An arginine on a strand of the target, a MOSC domain-containing protein, lay at the heart of the binding site, among further arginines, an aspartate and several small hydrophobic side chains. The binder was a nanobody (VHH), numbered here sequentially along its chain, as is the target. All structures were predicted, and every statement about binding was inferred from them rather than measured.

Target sequence: MELLASPAHRFEGRPADGPAPAPAGELAGEIRIRAGLGIVGDRYFNHPAHRDASITVIARESLPDGAGLAETRRNILVAGLRFGRRTLDDLVGSVLTLDSGDGPVRLAVRRRANPCAWMDVTLGPGAWRALRGRGGIRCVPLDDGVLRVGPLTASAQPATVVP

Starting nanobody: QVQLVQSGGGLVQAGGSLRLSCAASVRLSGDYFMGWYRQAPGKQRELVADIDSDGSTEYADSGKGRFTISRDNAKNTVYLQMNRLKPEDTAVYYCHALLLGGRPYLAWGQGTQVTVSS

Modelled complex:
Amino acid sequence: MELLASPAHRFEGRPADGPAPAPAGELAGEIRIRAGLGIVGDRYFNHPAHRDASITVIARESLPDGAGLAETRRNILVAGLRFGRRTLDDLVGSVLTLDSGDGPVRLAVRRRANPCAWMDVTLGPGAWRALRGRGGIRCVPLDDGVLRVGPLTASAQPATVVP
Amino acid sequence: QVQLVQSGGGLVQAGGSLRLSCAASVRLSGDYFMGWYRQAPGKQRELVADIDSDGSTEYADSGKGRFTISRDNAKNTVYLQMNRLKPEDTAVYYCHALLLGGRPYLAWGQGTQVTVSS
Repeated sequence: MELLASPAHRFEGRPADGPAPAPAGELAGEIRIRAGLGIVGDRYFNHPAHRDASITVIARESLPDGAGLAETRRNILVAGLRFGRRTLDDLVGSVLTLDSGDGPVRLAVRRRANPCAWMDVTLGPGAWRALRGRGGIRCVPLDDGVLRVGPLTASAQPATVVP
Repeated sequence: QVQLVQSGGGLVQAGGSLRLSCAASVRLSGDYFMGWYRQAPGKQRELVADIDSDGSTEYADSGKGRFTISRDNAKNTVYLQMNRLKPEDTAVYYCHALLLGGRPYLAWGQGTQVTVSS
């Protein structure tokens, strides 16, 4: 699992003009999560426009070789996860639980994270089309916690109709 | 604990309209979102529309311009007006609420079938 927390928006203006420079240190060794608010120090933390979608997760298997969080501007990169016949991008309406050794953190999966024209700029021509339906997920944290770079345990609870 | 009770689904011909309702068992306060997800046969669940505690709305592209979400605070109810329905809108529609005004909490309605015939 790889992690990004950044105070900066890099995808500003026109894609043809390229992204803004990355701040130092945004590829994090650990992230602190606050329930309902997001990742401490991230640009979406407690952000009015992103209250139900403050955390993004993407699968390594969705990305071209050598691409990562800096190119996609997602917060969490996961690899080798299986949810029966479902992929990570199929978890909308479910609760994704991640545990990297400091206890479980539950993420309510609200919607897919749509790829945009910036993907062709940062990942190369055709990446926007290749990421359709595979651009990751947007979540809100249900727990306070810590996630760390390295191995993780993950599970997904299916969507429920009534408790 | 909040219960969500849905009504208003059914069978309609293409081009027709339906209005879905979702009533919450208690007045929601603080920061929250209410709205609908849907799941078509052989498809994954997707967000359709939601409305937040401030009245701000969001729509999925598939229903944008045809669907309208609204709220009646006196009745603790949200409505999804679906116009110009297409066979592709056939799905089970699930009401949801995300409560953020304290410890985060999710609630789901029982689901209602919407079937659009050609």

In the starting model, binder Y37 and H96 hydrogen-bonded to target R110, while binder L98 lay against it. Acidic residues in CDR1 and CDR2 formed salt bridges with target R51, R110 and R111, and binder P104, L106 and W108 covered a nonpolar surface. Each design was made from the running best, and all mutations refer to the binder.

The first design combined D52Q and P104Y, and the predicted effect on affinity was strongly detrimental. Binder D52 had formed a salt bridge with target R51, and P104 in CDR3 had rested on target A35 and L142. The variant could not be placed reliably, so neither the lost charge nor the bulkier ring could be singled out.

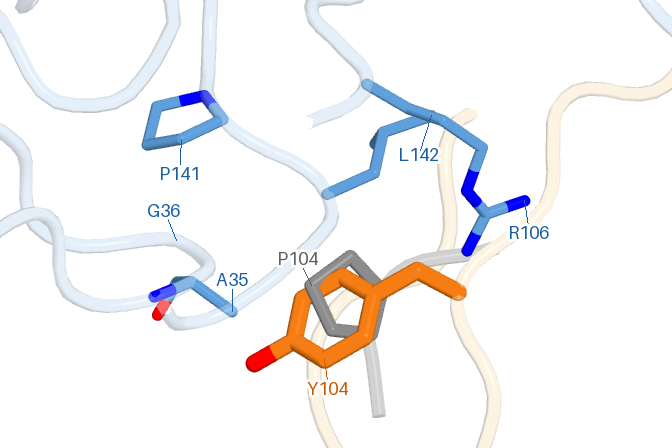
P104Y near target A35, G36 and L142, with the old side chain in gray, the new one in orange and target residues in blue. In every panel, a dashed line is a polar contact in that particular model; the text follows the consensus of the predictions, so the two can differ.

As a result of F33L and E58N, computed affinity decreased. F33 in CDR1 had lain against target R51 and D52, while E58 in CDR2 had paired with target R111. No dependable pose emerged, but removing a flat aromatic face and a complementary charge could each have contributed.

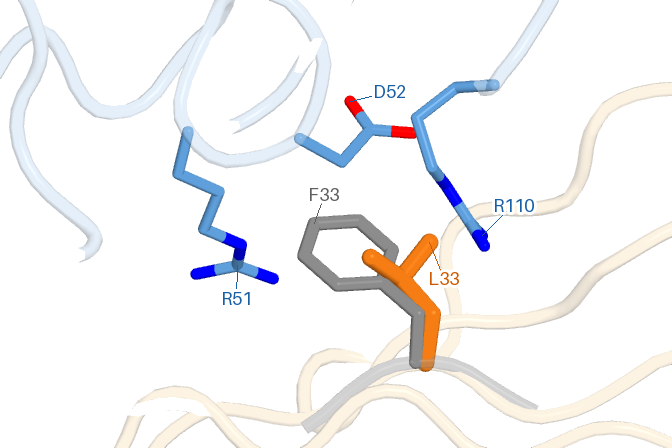
F33L beside target R51, D52 and R110.

The F33R and L98D variant was predicted to engage the target far less strongly than the running best did. Binder L98 had contacted target D52, R110 and V140, sharing the aspartate with binder F33. The new arrangement was uncertain; plausibly, charged groups were costly to strip of water where hydrophobic ones had fitted.

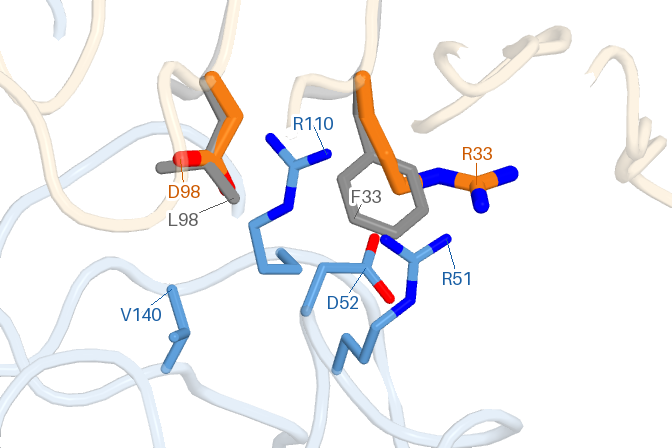
L98D and F33R laid onto the earlier pose, with target R51, D52, R110 and V140.

With D52Q and E58D, the nanobody was expected to bind the target more readily. Binder Q52 only grazed target R51, giving up the salt bridge, whereas the shorter D58 kept its bridge to target R111. Elsewhere, binder W108 gained contact with target A159, and binder R103 approached the like-charged target R106. These contacts did not clearly explain the gain, although the tolerance of D52Q here cast suspicion on P104Y in the first design. Both mutations were carried forward.

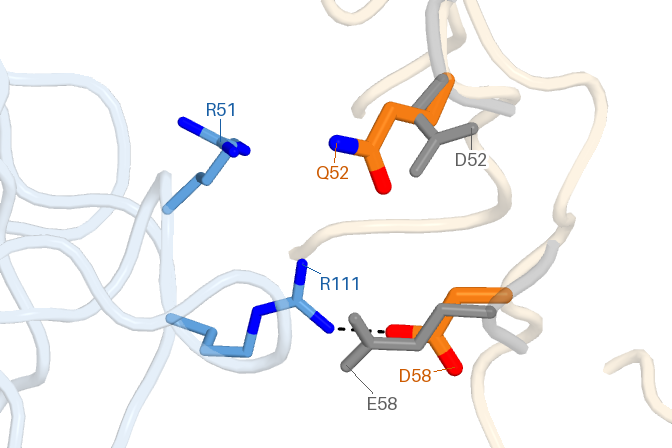
E58D and D52Q with target R51 and R111.

Against the new running best, F33L with P104Q was predicted to lose heavily on binding. The original residues had touched separate patches, target R51 and D52 on one hand and A35 and L142 on the other. No trustworthy complex was obtained. Besides altering those contacts, replacing proline may have loosened CDR3, since its ring restricts the backbone.

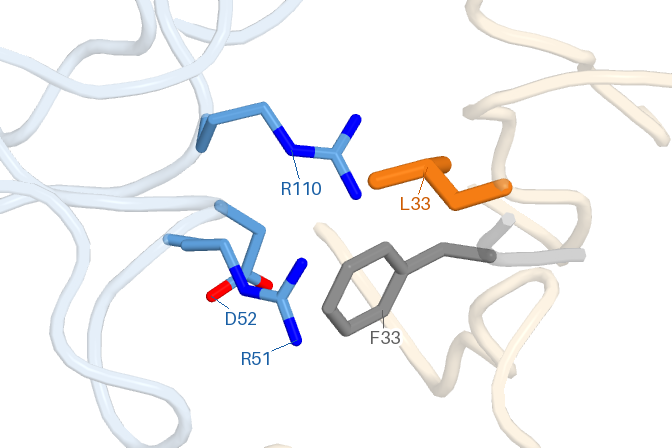
F33L with target R51, D52 and R110.

The D50Q and D54E variant performed better than the running best in predicted binding. Binder D50 had formed salt bridges with target R110 and R111, but close to the negative charge of target D52. Neutral Q50 instead hydrogen-bonded to target D52 and R110, as an amide can both donate and accept. The binder's R103 also left target R106, and its W108 left target A159. Binder position 54 had no steady contact in the running best or the variant, so relief of repulsion at position 50 seemed the likelier cause, though it was not isolated. Both mutations were kept.

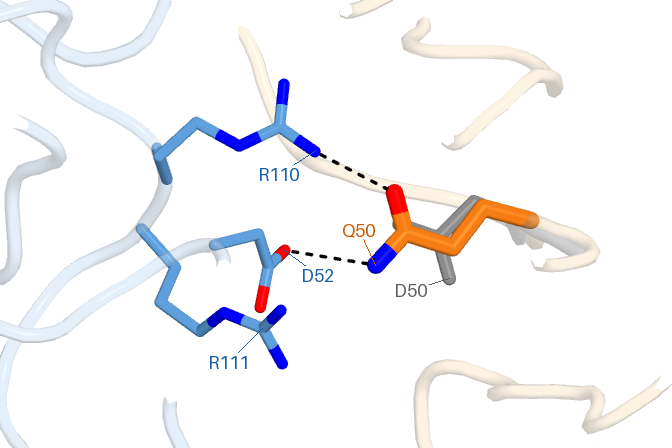
D50Q among target D52, R110 and R111.

For L98I and L106F, the modelled effect on affinity was severely detrimental. Binder I98 retained target R110 but lost D52 and V140, while binder F106 spread from target A108 onto G93, V95 and A159. The pose shifted: binder L100 moved from target R51 to G36, binder P104 left target A35, and binder D58 neared the like-charged target D52. Broader aromatic contact and a new hydrogen bond from binder Q44 to target D90 apparently did not compensate.

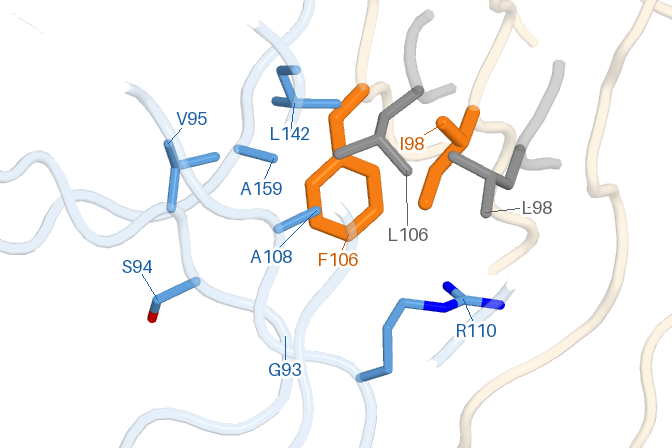
L106F and L98I with target G93, V95, A108, R110 and A159.

As a result of P104T and L106F, predicted affinity fell sharply. Binder T104 kept target A35 and L142 and added G36; binder F106 reached target V95, L142 and A159 as well as A108; and binder W108 regained target A159. The contacts did not account for the loss, which may have reflected a more flexible loop or a strained fit.

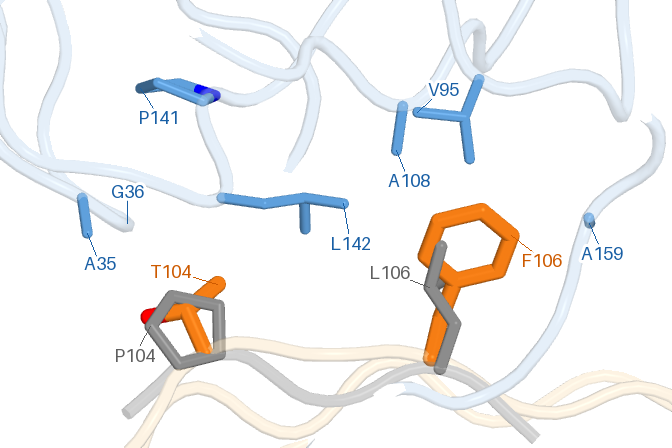
L106F and P104T with target A35, G36, V95, A108, L142 and A159.

The L98W and L100Y variant was computed to engage the target much less strongly than the running best did. Binder L98 had fitted among target D52, R110 and V140, with binder L100 against target R51. The variant had no well-defined placement, and the larger rings may have exceeded the available room.

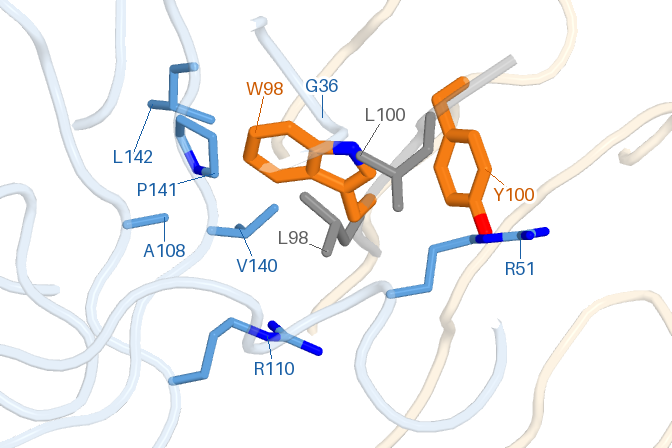
L98W and L100Y laid onto the earlier pose, with target R51, R110 and V140.

Carrying H96D and L98Q, the nanobody was expected to bind far less readily. Binder H96 had hydrogen-bonded to target R110, which binder L98 also touched. An aspartate might seem a natural partner for arginine, yet no reliable pose resulted, suggesting that shape and nonpolar contact mattered more here than opposite charge.

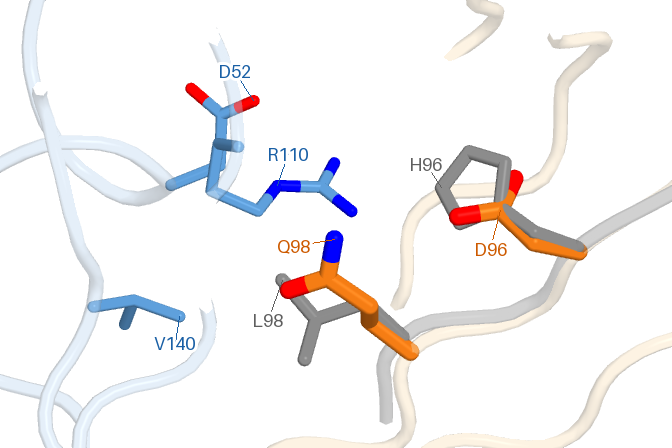
L98Q and H96D laid onto the earlier pose, with target D52, R110 and V140.

Against the running best, F33H with L98Y lost by a wide margin on predicted binding. Both original side chains had bordered target D52, and both replacements introduced polar groups, with tyrosine adding bulk as well. Either change could have disturbed the fit, but the variant's contacts remained unresolved.

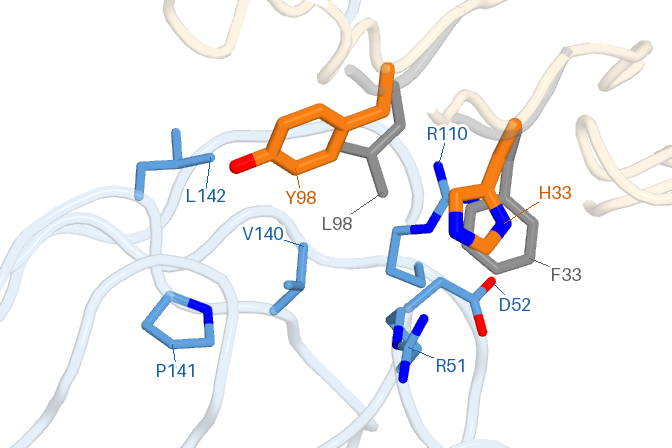
L98Y and F33H laid onto the earlier pose, with target R51, D52, R110 and V140.

The F33W and L100F variant performed far worse than the running best in modelled binding. Binder F33 and L100 had both lain against target R51. Aromatic rings can stack on arginine, but enlarging both neighbours may have crowded it, and no convincing binding mode was found.

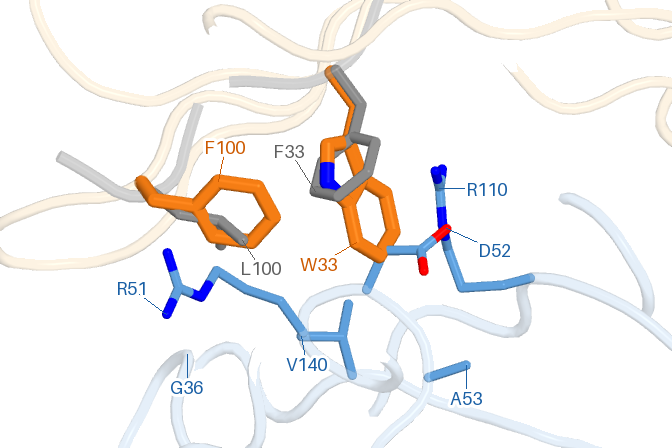
F33W and L100F laid onto the earlier pose, with target G36, R51 and D52.

The expected effect of F33L and L106I on affinity was strongly detrimental. Binder L33 touched target D52 but no longer R51, against which binder D31 now settled, and binder Y37 lost a hydrogen bond to target R110. Because binder I106 preserved the contact with target A108, the missing ring was the more plausible cause, though unproven.

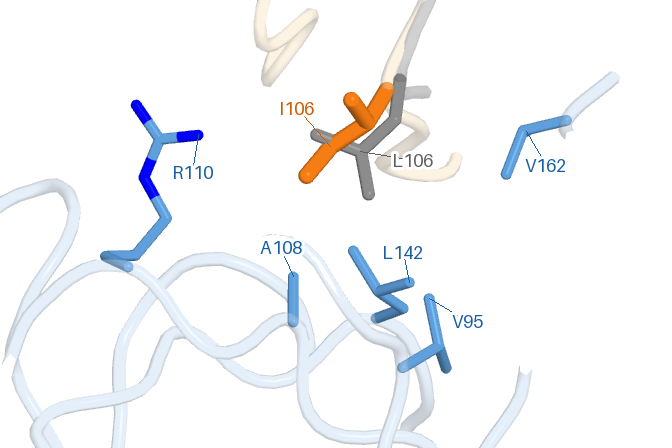
L106I near target V95, A108 and L142.

As a result of D58S and L98F, computed affinity dropped steeply. Serine removed the charge that had paired with target R111, and phenylalanine put a rigid ring where leucine had met target D52, R110 and V140. The pose was too uncertain to apportion the loss.

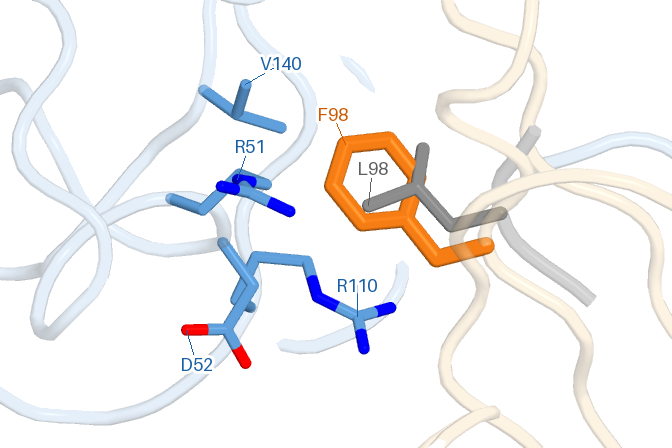
L98F with target R51, D52, R110 and V140.

The F33W and Q52D variant was predicted to engage the target far less strongly than the running best did. Binder W33 kept target D52 but lost R51. The aspartate restored at binder position 52 found no steady partner, where glutamine had grazed target R51, and binder D58 drew near the like-charged target D52. Poorer coverage of target R51 and added repulsion may both have mattered.

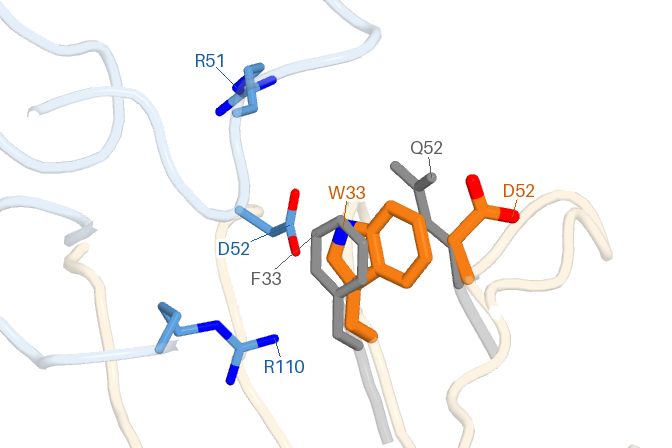
F33W and Q52D with target R51, D52 and R110.

The best design overall was therefore the sixth, which carried D50Q, D52Q, D54E and E58D, all in CDR2, and was predicted to bind far better than the starting nanobody, with a confidently modelled interface.

Its sequence: QVQLVQSGGGLVQAGGSLRLSCAASVRLSGDYFMGWYRQAPGKQRELVAQIQSEGSTDYADSGKGRFTISRDNAKNTVYLQMNRLKPEDTAVYYCHALLLGGRPYLAWGQGTQVTVSS

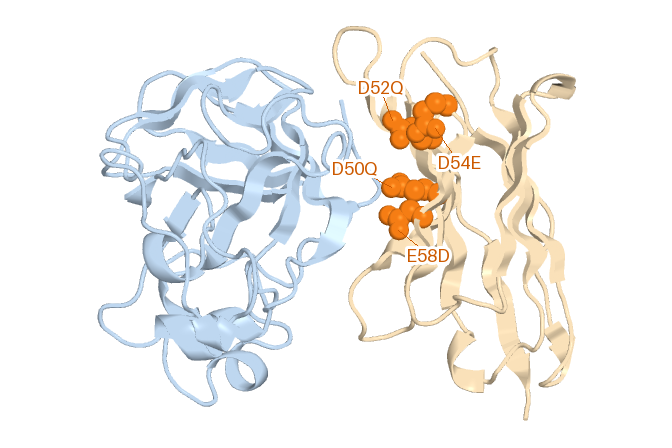
The final complex, with the target in pale blue, the binder in pale orange and the side chains changed by D50Q, D52Q, D54E and E58D as orange spheres.

Taken together, the predictions favored a close fit around target R110, with hydrogen bonds from binder Y37, Q50 and H96 and a leucine at binder position 98. They favored a neutral amide at binder position 50, between opposite target charges, and accepted another at 52, while binder D31 and D58 supplied acids for target R51 and R111. An arginine-rich site thus did not simply call for more negative charge. The preferred packing kept binder F33 and L100 against target R51, binder P104 on target A35 and L142, and binder L106 on target A108, with framework Q44, R45 and W108 completing the interface.

The predictions disfavored every design that replaced binder F33, L98 or P104, as well as those with aromatic rings at binder positions 100 or 106, even when contact became more extensive. Because mutations always came in pairs, these preferences remained inferences, best supported at positions 33 and 98, where chemically varied replacements all accompanied weaker predicted binding.